Interviewer: The target is a helix-turn-helix domain-containing protein: MPYLDHQPEDTWQKRLFDKLKNVEDKLDRLLVLREQEIDTTIRPPLKPEYLDIIDVSKILKVEQKTIYNWVWAGKIPYLKANGRLLFLREEIDEMLRKRDGW

The starting antibody Fv, with heavy (HC) and light (LC) chains each numbered sequentially, is: VH: QVQLVQSGAEVKKPGASVKVSCKASGYTFTEYIMNWVRQATGQGLEWMGWIIAEDGDTGYAQKFQGRVTMTRNTSISTAYMELSSLRSEDTAVYYCARMDISLLTDSLDYWGQGTTVTVSS VL: QSVLTQPPSVSAAPGQKVTISCSGSSSNIGNHTVSWYQQLPGTAPKLLIYDNNQRPSGIPDRFSGSKSGTSATLGITGLQTGDEADYYCGTKDTSPRPRIVFGGGTKLTVL

Predicted structure:
């Protein structure tokens, strides 16, 4: 998956990379705090779940080619890291919640 | 073999609408994005918009937003482009072109033969 | 005026080499693959190069493509009179939304 289809995608990819790095740093801090604290309350996942295109095609029940078309069209939120398409589970779940008749 | 066959030439008056068809064969129509590109005589290629064949979602060039409607009929593997409120500047050859969607290409790998639309008083 | 800049014309003798440039920005060539299209007189465009430097089946290897930064180049060697055509570069641009953009075209004359 060598093609990037977002503009300003060098800028967008840089901003995304920086944001992912910031998220990783914040998660590392939260994990340290969690280790110092026993917490049995229900909390949302702190670590983002990344999906590949096969995972997304199964979740959305569409062919992988459809996912590629949606990526190209800017219709589905995605991430690009090291030439790979990744999807955040929470963004895919939100997309499902907002869509009727999927 | 992949083939895109477009409807015949049209002559229209200013203010009318035109609808060009593009019948696809030789591939699975719903797996691809169809683009429409026009070319006035002696001019370059002008991208008009795309339609995702599977779900009918579209994206139009800003210049045509509000005047263009792209649709498709998946049961007969046919894409359509309708341009309304025609002006003499819309005189051009209109092409459909398939986008190769395998593995992130932007290429328009197969083109229709073109449909000449002439807008004159 | 086109989003991608090409020279309006180039010429060379049969058997010679010519290059056609295509200049863009980070919103297009800098982040997306480049395709080249050949349009022979009176015909529809035909895909000549895709993915910056790949040839579809049936395109001879005297046609080549490359990309560097925000620029792309089509190279044609061993020029033939049948190469006389208009050549367009094309790519994706995502500003503000996904679209295809073309260069203004380059008319190749083989003299």
């Amino acid at each position: 998956m060598p093609y990037l289809d977002h503009q300003p995608e060098d800028t967008w990819q840089k901003r995304l990379f920086d944001k992912l790095k910031n998220v990783e740093d914040k998660l590392d801090r939260l994990l340290v705090l969690r280790e110092q604290e026993i917490d049995t309350t229900i909390r949302p996942p702190l670590k983002p779940e990344y999906l590949d295109i096969i995972d997304v095609s199964k979740i959305l029940k569409v062919e992988q080619k459809t996912i590629y078309n949606w990526v190209w069209a800017g219709k589905i939120p995605y991430l690009k890291a090291n030439g790979r398409l990744l999807f955040l589970r929470e963004e895919i779940d939100e997309m499902l919640r907002k869509r009727d008749g999927w | 073999q992949v083939q895109l066959v477009q409807s015949g030439a049209e002559v229209k008056k200013p203010g009318a609408s035109v609808k060009v068809s593009c019948k696809a064969s030789g591939y699975t129509f719903t797996e691809y994005i169809m683009n429409w590109v026009r070319q006035a005589t002696g001019q370059g290629l002008e991208w008009m918009g795309w339609i995702i064949a599977e779900d009918g979602d579209t994206g139009y060039a800003q210049k045509f937003q509000g005047r263009v409607t792209m649709t498709r009929n998946t049961s007969i593997s046919t894409a359509y482009m309708e341009l309304s409120s025609l002006r003499s500047e819309d005189t051009a050859v209109y092409y459909c072109a398939r986008m190769d969607i395998s593995l992130l290409t932007d290429s328009l790998d197969y083109w229709g033969q073109g449909t000449t639309v002439t807008v004159s008083s | 005026q086109s989003v991608l800049t090409q020279p309006p014309s180039v010429s060379a003798a049969p058997g010679q080499k010519v290059t056609i440039s295509c200049s863009g920005s980070s919103s297009n060539i800098g982040n997306h693959t480049v395709s080249w299209y050949q349009q022979l007189p009176g015909t529809a465009p035909k895909l000549l190069i895709y993915d910056n430097n790949q040839r579809p089946s049936g395109i001879p290897d005297r046609f080549s493509g490359s990309k560097s930064g925000t620029s792309a180049t089509l190279g044609i060697t061993g020029l033939q009179t049948g190469d006389e055509a208009d050549y367009y570069c094309g790519t994706k641009d995502t500003s503000p939304r996904p679209r295809i953009v073309f260069g203004g075209g380059t008319k190749l004359t083989v003299l």

Designer: All structures and binding outcomes here are predictions, with no experimental measurements behind them.

Interviewer: How would HC I33Q change engagement with the target?

Designer: Predicted engagement stays about the same, so the start remains the running best. This CDR-H1 side chain turns polar, but neither version has a reliable pose to interpret.

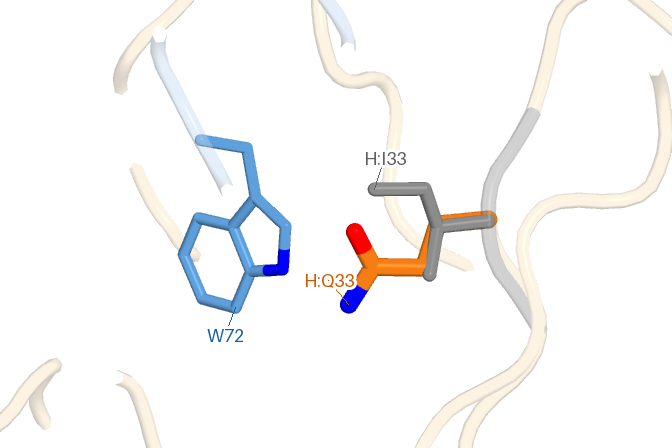
HC I33Q beside target Trp72, with the old side chain gray, the new one orange and the target blue. Throughout, dashed lines are the polar contacts of just the one model drawn; only those that persist from model to model count as bonds in the text.

Interviewer: If the running best acquires HC D106L, which way does binding move?

Designer: Probably nowhere; the prediction is flat. Replacing a CDR-H3 charge with a hydrophobe leaves the pose uncertain, and Asp106 stays.

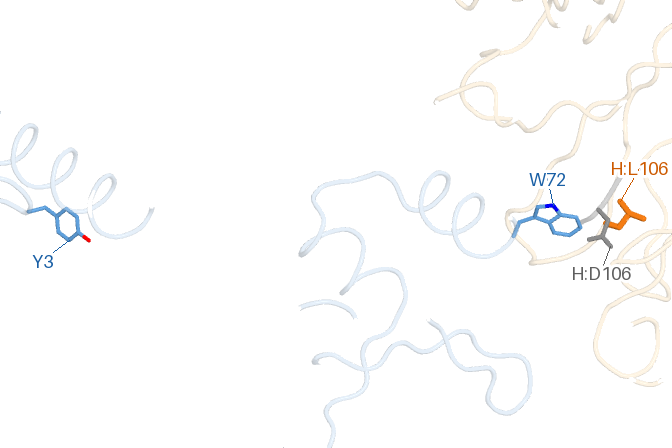
HC D106L with target Tyr3 and Trp72.

Interviewer: Might a mutant with HC I33H and LC K92H bind more poorly?

Designer: Yes, poorer binding is expected, so both are dropped. The histidines enter CDR-H1 and CDR-L3 together, without a trustworthy pose, so I can't blame either alone.

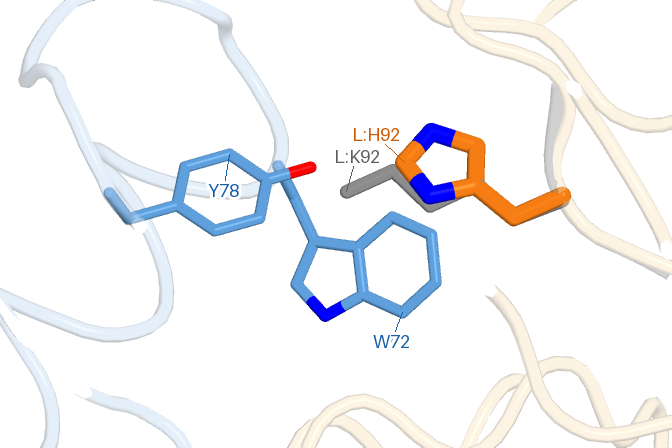
LC K92H with target Trp72 and Tyr78.

Interviewer: HC E31D: keep or toss?

Designer: Keep; predicted binding improves, making this the running best. A credible pose appears, with HC Asp31 in CDR-H1 forming a salt bridge to Lys65 on a target helix. The charge is unchanged, so the shorter side chain may simply position it better.

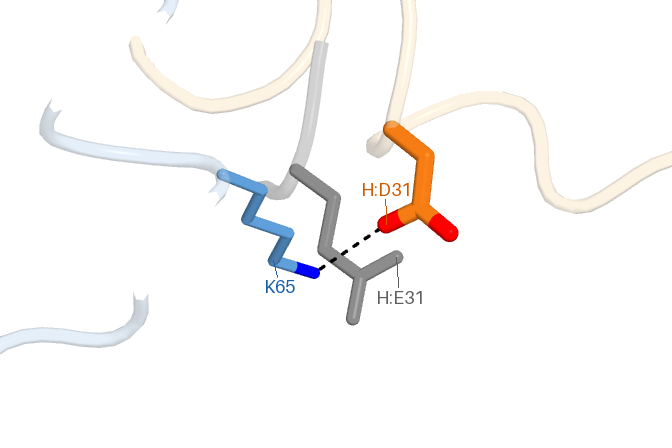
HC E31D with target Lys65.

Interviewer: Claim: the LC K92T mutant binds better than the running best. Agree or disagree?

Designer: Disagree; it is predicted to bind worse. LC Lys92 lies against target Trp72 and hydrogen-bonds to its backbone. Threonine keeps the packing but seems too short for the bond. HC Leu104 gains target Gly83, while packing is lost between HC Ile101 and target Asn69, LC Pro98 and target Ala73, and LC Ile100 and target Trp72.

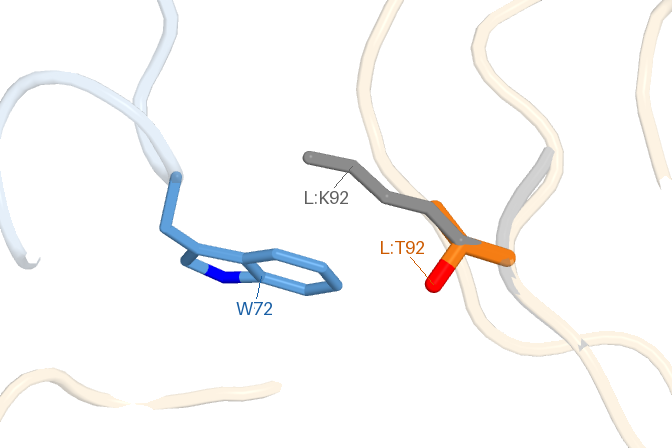
LC K92T with target Trp72.

Interviewer: What would LC K92R do to engagement?

Designer: It weakens modelled engagement. Arginine retains the positive charge and still rests on target Trp72, yet the backbone hydrogen bond goes. That suggests the geometry of lysine's tip matters beyond its charge.

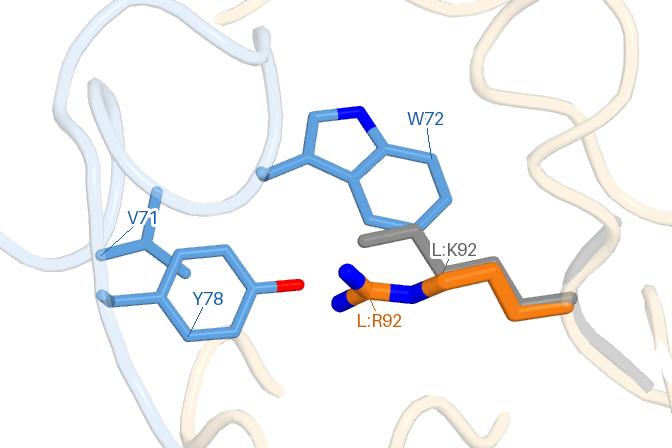
LC K92R with target Val71, Trp72 and Tyr78.

Interviewer: Suppose the running best takes LC P98L. Where does binding go?

Designer: Sharply downward, by prediction. LC Pro98 in CDR-L3 nestles against target Trp72 and Ala73, whereas the leucine mutant cannot be placed with confidence. Proline's compact ring may both fit the space and hold the loop in shape.

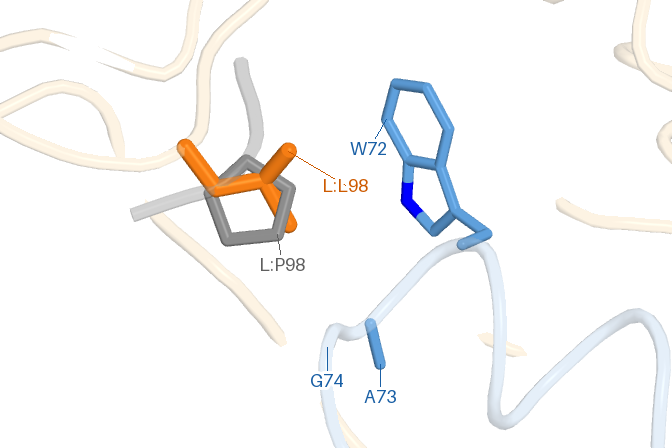
LC P98L with target Trp72, Ala73 and Gly74.

Interviewer: Would you expect poorer binding from LC P98V?

Designer: Yes, predicted binding falls, so proline stays. Valine holds on to target Trp72 but loses Ala73, and HC Ile101 comes away from target Asn69. Being smaller than leucine may make it less disruptive.

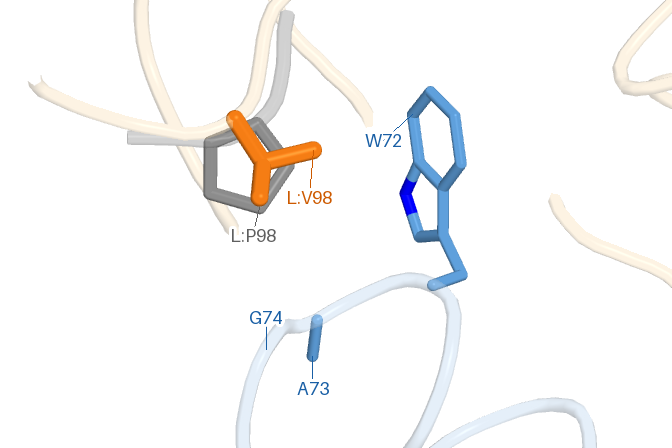
LC P98V with target Trp72, Ala73 and Gly74.

Interviewer: Keep or toss HC I33Y?

Designer: Toss; computed binding is far worse. HC Ile33 sits against target Trp72, and with tyrosine no dependable pose remains. The large ring plausibly crowds that tryptophan.

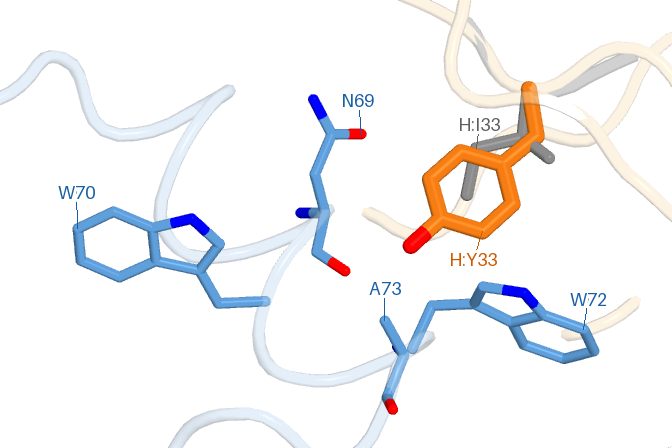
HC I33Y with target Asn69, Trp70, Trp72 and Ala73.

Interviewer: Agree or disagree: HC T105K beats the running best?

Designer: Agree; it is predicted to bind better and is carried forward. Neither threonine nor lysine at this CDR-H3 position makes a lasting target contact. The backbone of HC Leu103 gains a hydrogen bond to target Tyr68, so the effect may be indirect, through loop shape.

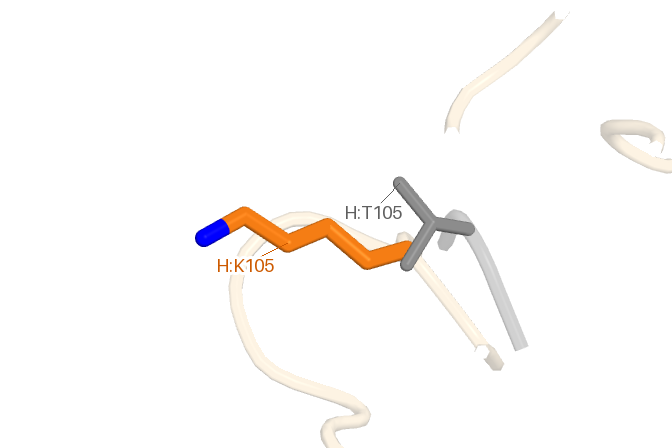
HC T105K, with no target residue near enough to draw.

Interviewer: How would HC M99L together with HC I101T change engagement?

Designer: They greatly strengthen predicted engagement, and both join the running best. In CDR-H3, Leu99 meets target Trp72 as methionine does. HC Thr101 preserves isoleucine's packing against target Tyr68, Asn69 and Trp72, and adds hydrogen bonds to Asn69's side chain and backbone.

The pose also moves. HC Asp31 now leans on target Lys65 and bonds through its backbone to target Asn69, though it nears the like-charged target Glu63. HC Ile52 and Glu54 let go of that asparagine, and HC Leu103 loses its bond to target Tyr68. Threonine's hydroxyl looks well suited to this partly polar patch, but neither edit is tested alone.

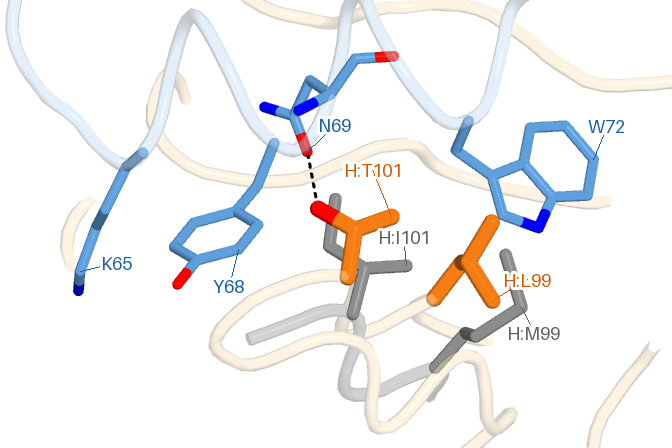
HC I101T and M99L with target Lys65, Tyr68, Asn69 and Trp72.

Interviewer: With LC K92I added, which direction does binding take?

Designer: Downward, the prediction says. Isoleucine still touches target Trp72 but cannot hydrogen-bond to its backbone, and the backbone of LC Asn31 loses its bond to target Lys80. As with threonine and arginine, packing alone seems insufficient, so lysine stays.

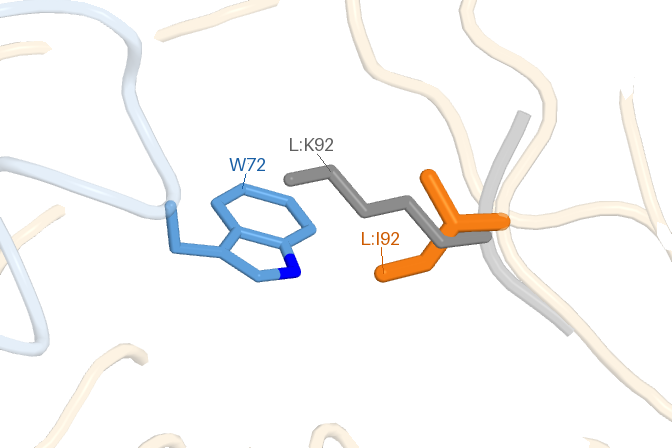
LC K92I with target Trp72.

Interviewer: Might HC I33T plus HC I52Q bind more poorly?

Designer: Yes, weaker binding is expected, and neither is kept. HC Ile33 covers target Asn69 and Trp72, while threonine only grazes Asn69. In CDR-H2, HC Gln52 trades isoleucine's packing on target Lys75 for hydrogen bonds to that lysine and the target's Asn69 backbone. The new bonds may not repay the lost packing, though the edits' effects can't be separated.

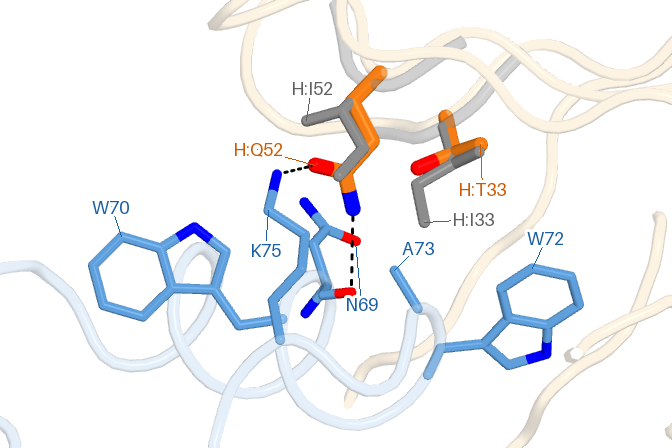
HC I52Q and I33T with target Asn69, Trp70, Trp72, Ala73 and Lys75.

Interviewer: HC S102W with HC L103V: keep or toss?

Designer: Either, as predicted binding is similar; the running best stands. The original CDR-H3 residues only brush target Tyr68. HC Trp102 spreads over target Gln64, Lys65 and Tyr68, and HC Val103 settles against that tyrosine, while LC Asn31 loses its backbone bond to target Lys80. A broader footprint need not bring a net gain.

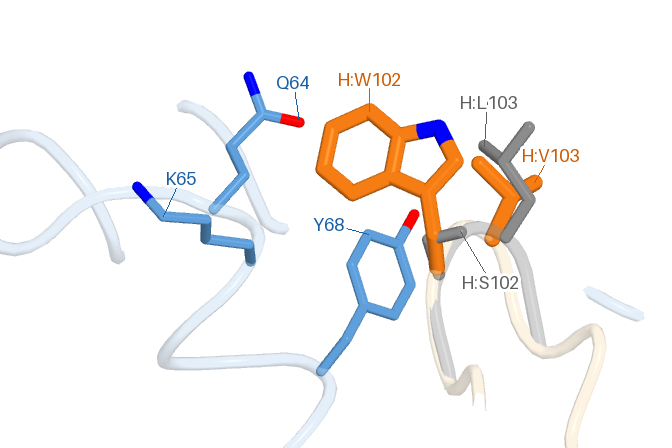
HC S102W and L103V with target Gln64, Lys65 and Tyr68.

Interviewer: Claim: HC L103G improves on the running best. Do you agree?

Designer: I disagree; it is computed as about equal and isn't adopted. Leucine and glycine both just skim target Tyr68, so this side chain probably contributes little.

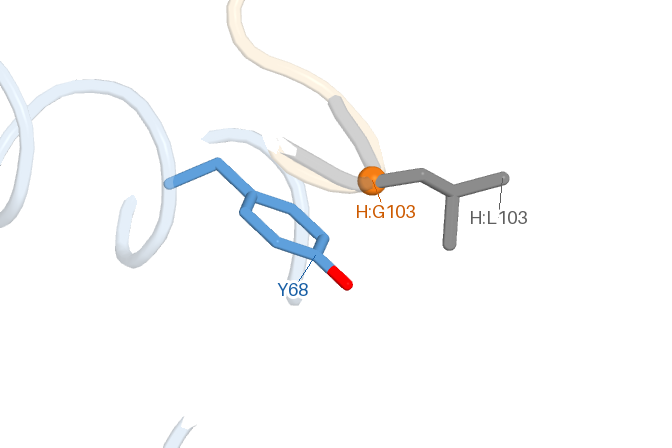
HC L103G with target Tyr68.

Interviewer: How does HC T101H affect engagement?

Designer: It weakens predicted engagement, so threonine stays. Histidine still contacts target Tyr68 and Trp72 and hydrogen-bonds to Asn69, but loses the packing and backbone bond with that asparagine. HC Asp31 withdraws from target Glu63 and gives up its packing on Lys65 and its bond to Asn69. HC Ile52 and Glu54 regain target Asn69, and HC Leu104 reaches target Lys80, apparently without compensating. The ring may be too bulky for threonine's close fit.

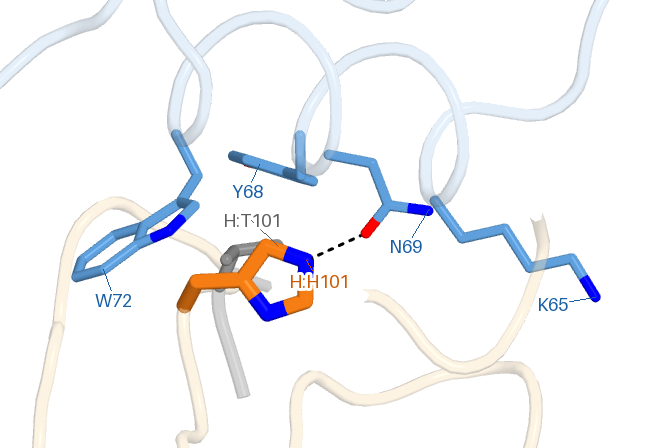
HC T101H with target Lys65, Tyr68, Asn69 and Trp72.

Interviewer: If the running best acquires HC L103V alone, where does binding move?

Designer: Probably nowhere; modelled binding stays level and leucine is retained. The pose shifts, but valine, like leucine, makes only glancing contact with target Tyr68.

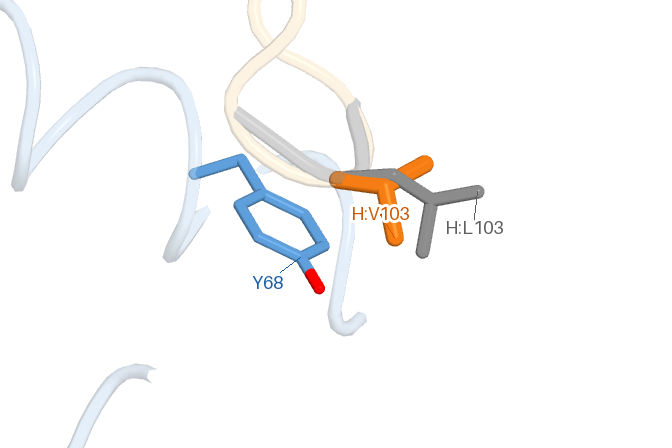
HC L103V with target Tyr68.

Interviewer: Which design is best overall?

Designer: The one carrying HC E31D, M99L, I101T and T105K, which has a confidently modelled interface and is predicted to bind far better than the start: VH: QVQLVQSGAEVKKPGASVKVSCKASGYTFTDYIMNWVRQATGQGLEWMGWIIAEDGDTGYAQKFQGRVTMTRNTSISTAYMELSSLRSEDTAVYYCARLDTSLLKDSLDYWGQGTTVTVSS VL: QSVLTQPPSVSAAPGQKVTISCSGSSSNIGNHTVSWYQQLPGTAPKLLIYDNNQRPSGIPDRFSGSKSGTSATLGITGLQTGDEADYYCGTKDTSPRPRIVFGGGTKLTVL

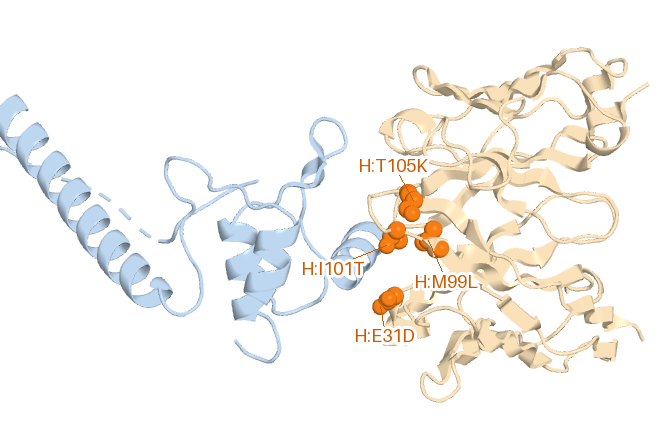
The whole final complex, with the target pale blue, the binder pale orange and side chains that differ from the start as orange spheres.

Interviewer: What does this target want from a binder?

Designer: The predictions favor a snug, mostly hydrophobic surround for target Trp72, built from HC Ile33, Trp50 and Leu99 and LC Pro98 and Ile100, with HC Asp106 alongside. They also favor well-placed hydrogen bonds: lysine at LC 92 for that tryptophan's backbone, and a small polar threonine at HC 101 for target Asn69.

Around this core, short acidic side chains meet the target's lysines, with HC Asp31 pairing with Lys65 and HC Asp55 and Asp57 with Lys75. HC Leu104 adds hydrophobic contact with target Tyr68 and Leu85. Lysine is favored at HC 105, apparently indirectly, while HC 103 tolerates smaller residues.

The predictions argue against a bulky ring at HC 33 or HC 101, against making HC Ile33 and Ile52 polar together, and against replacing LC Lys92 or Pro98.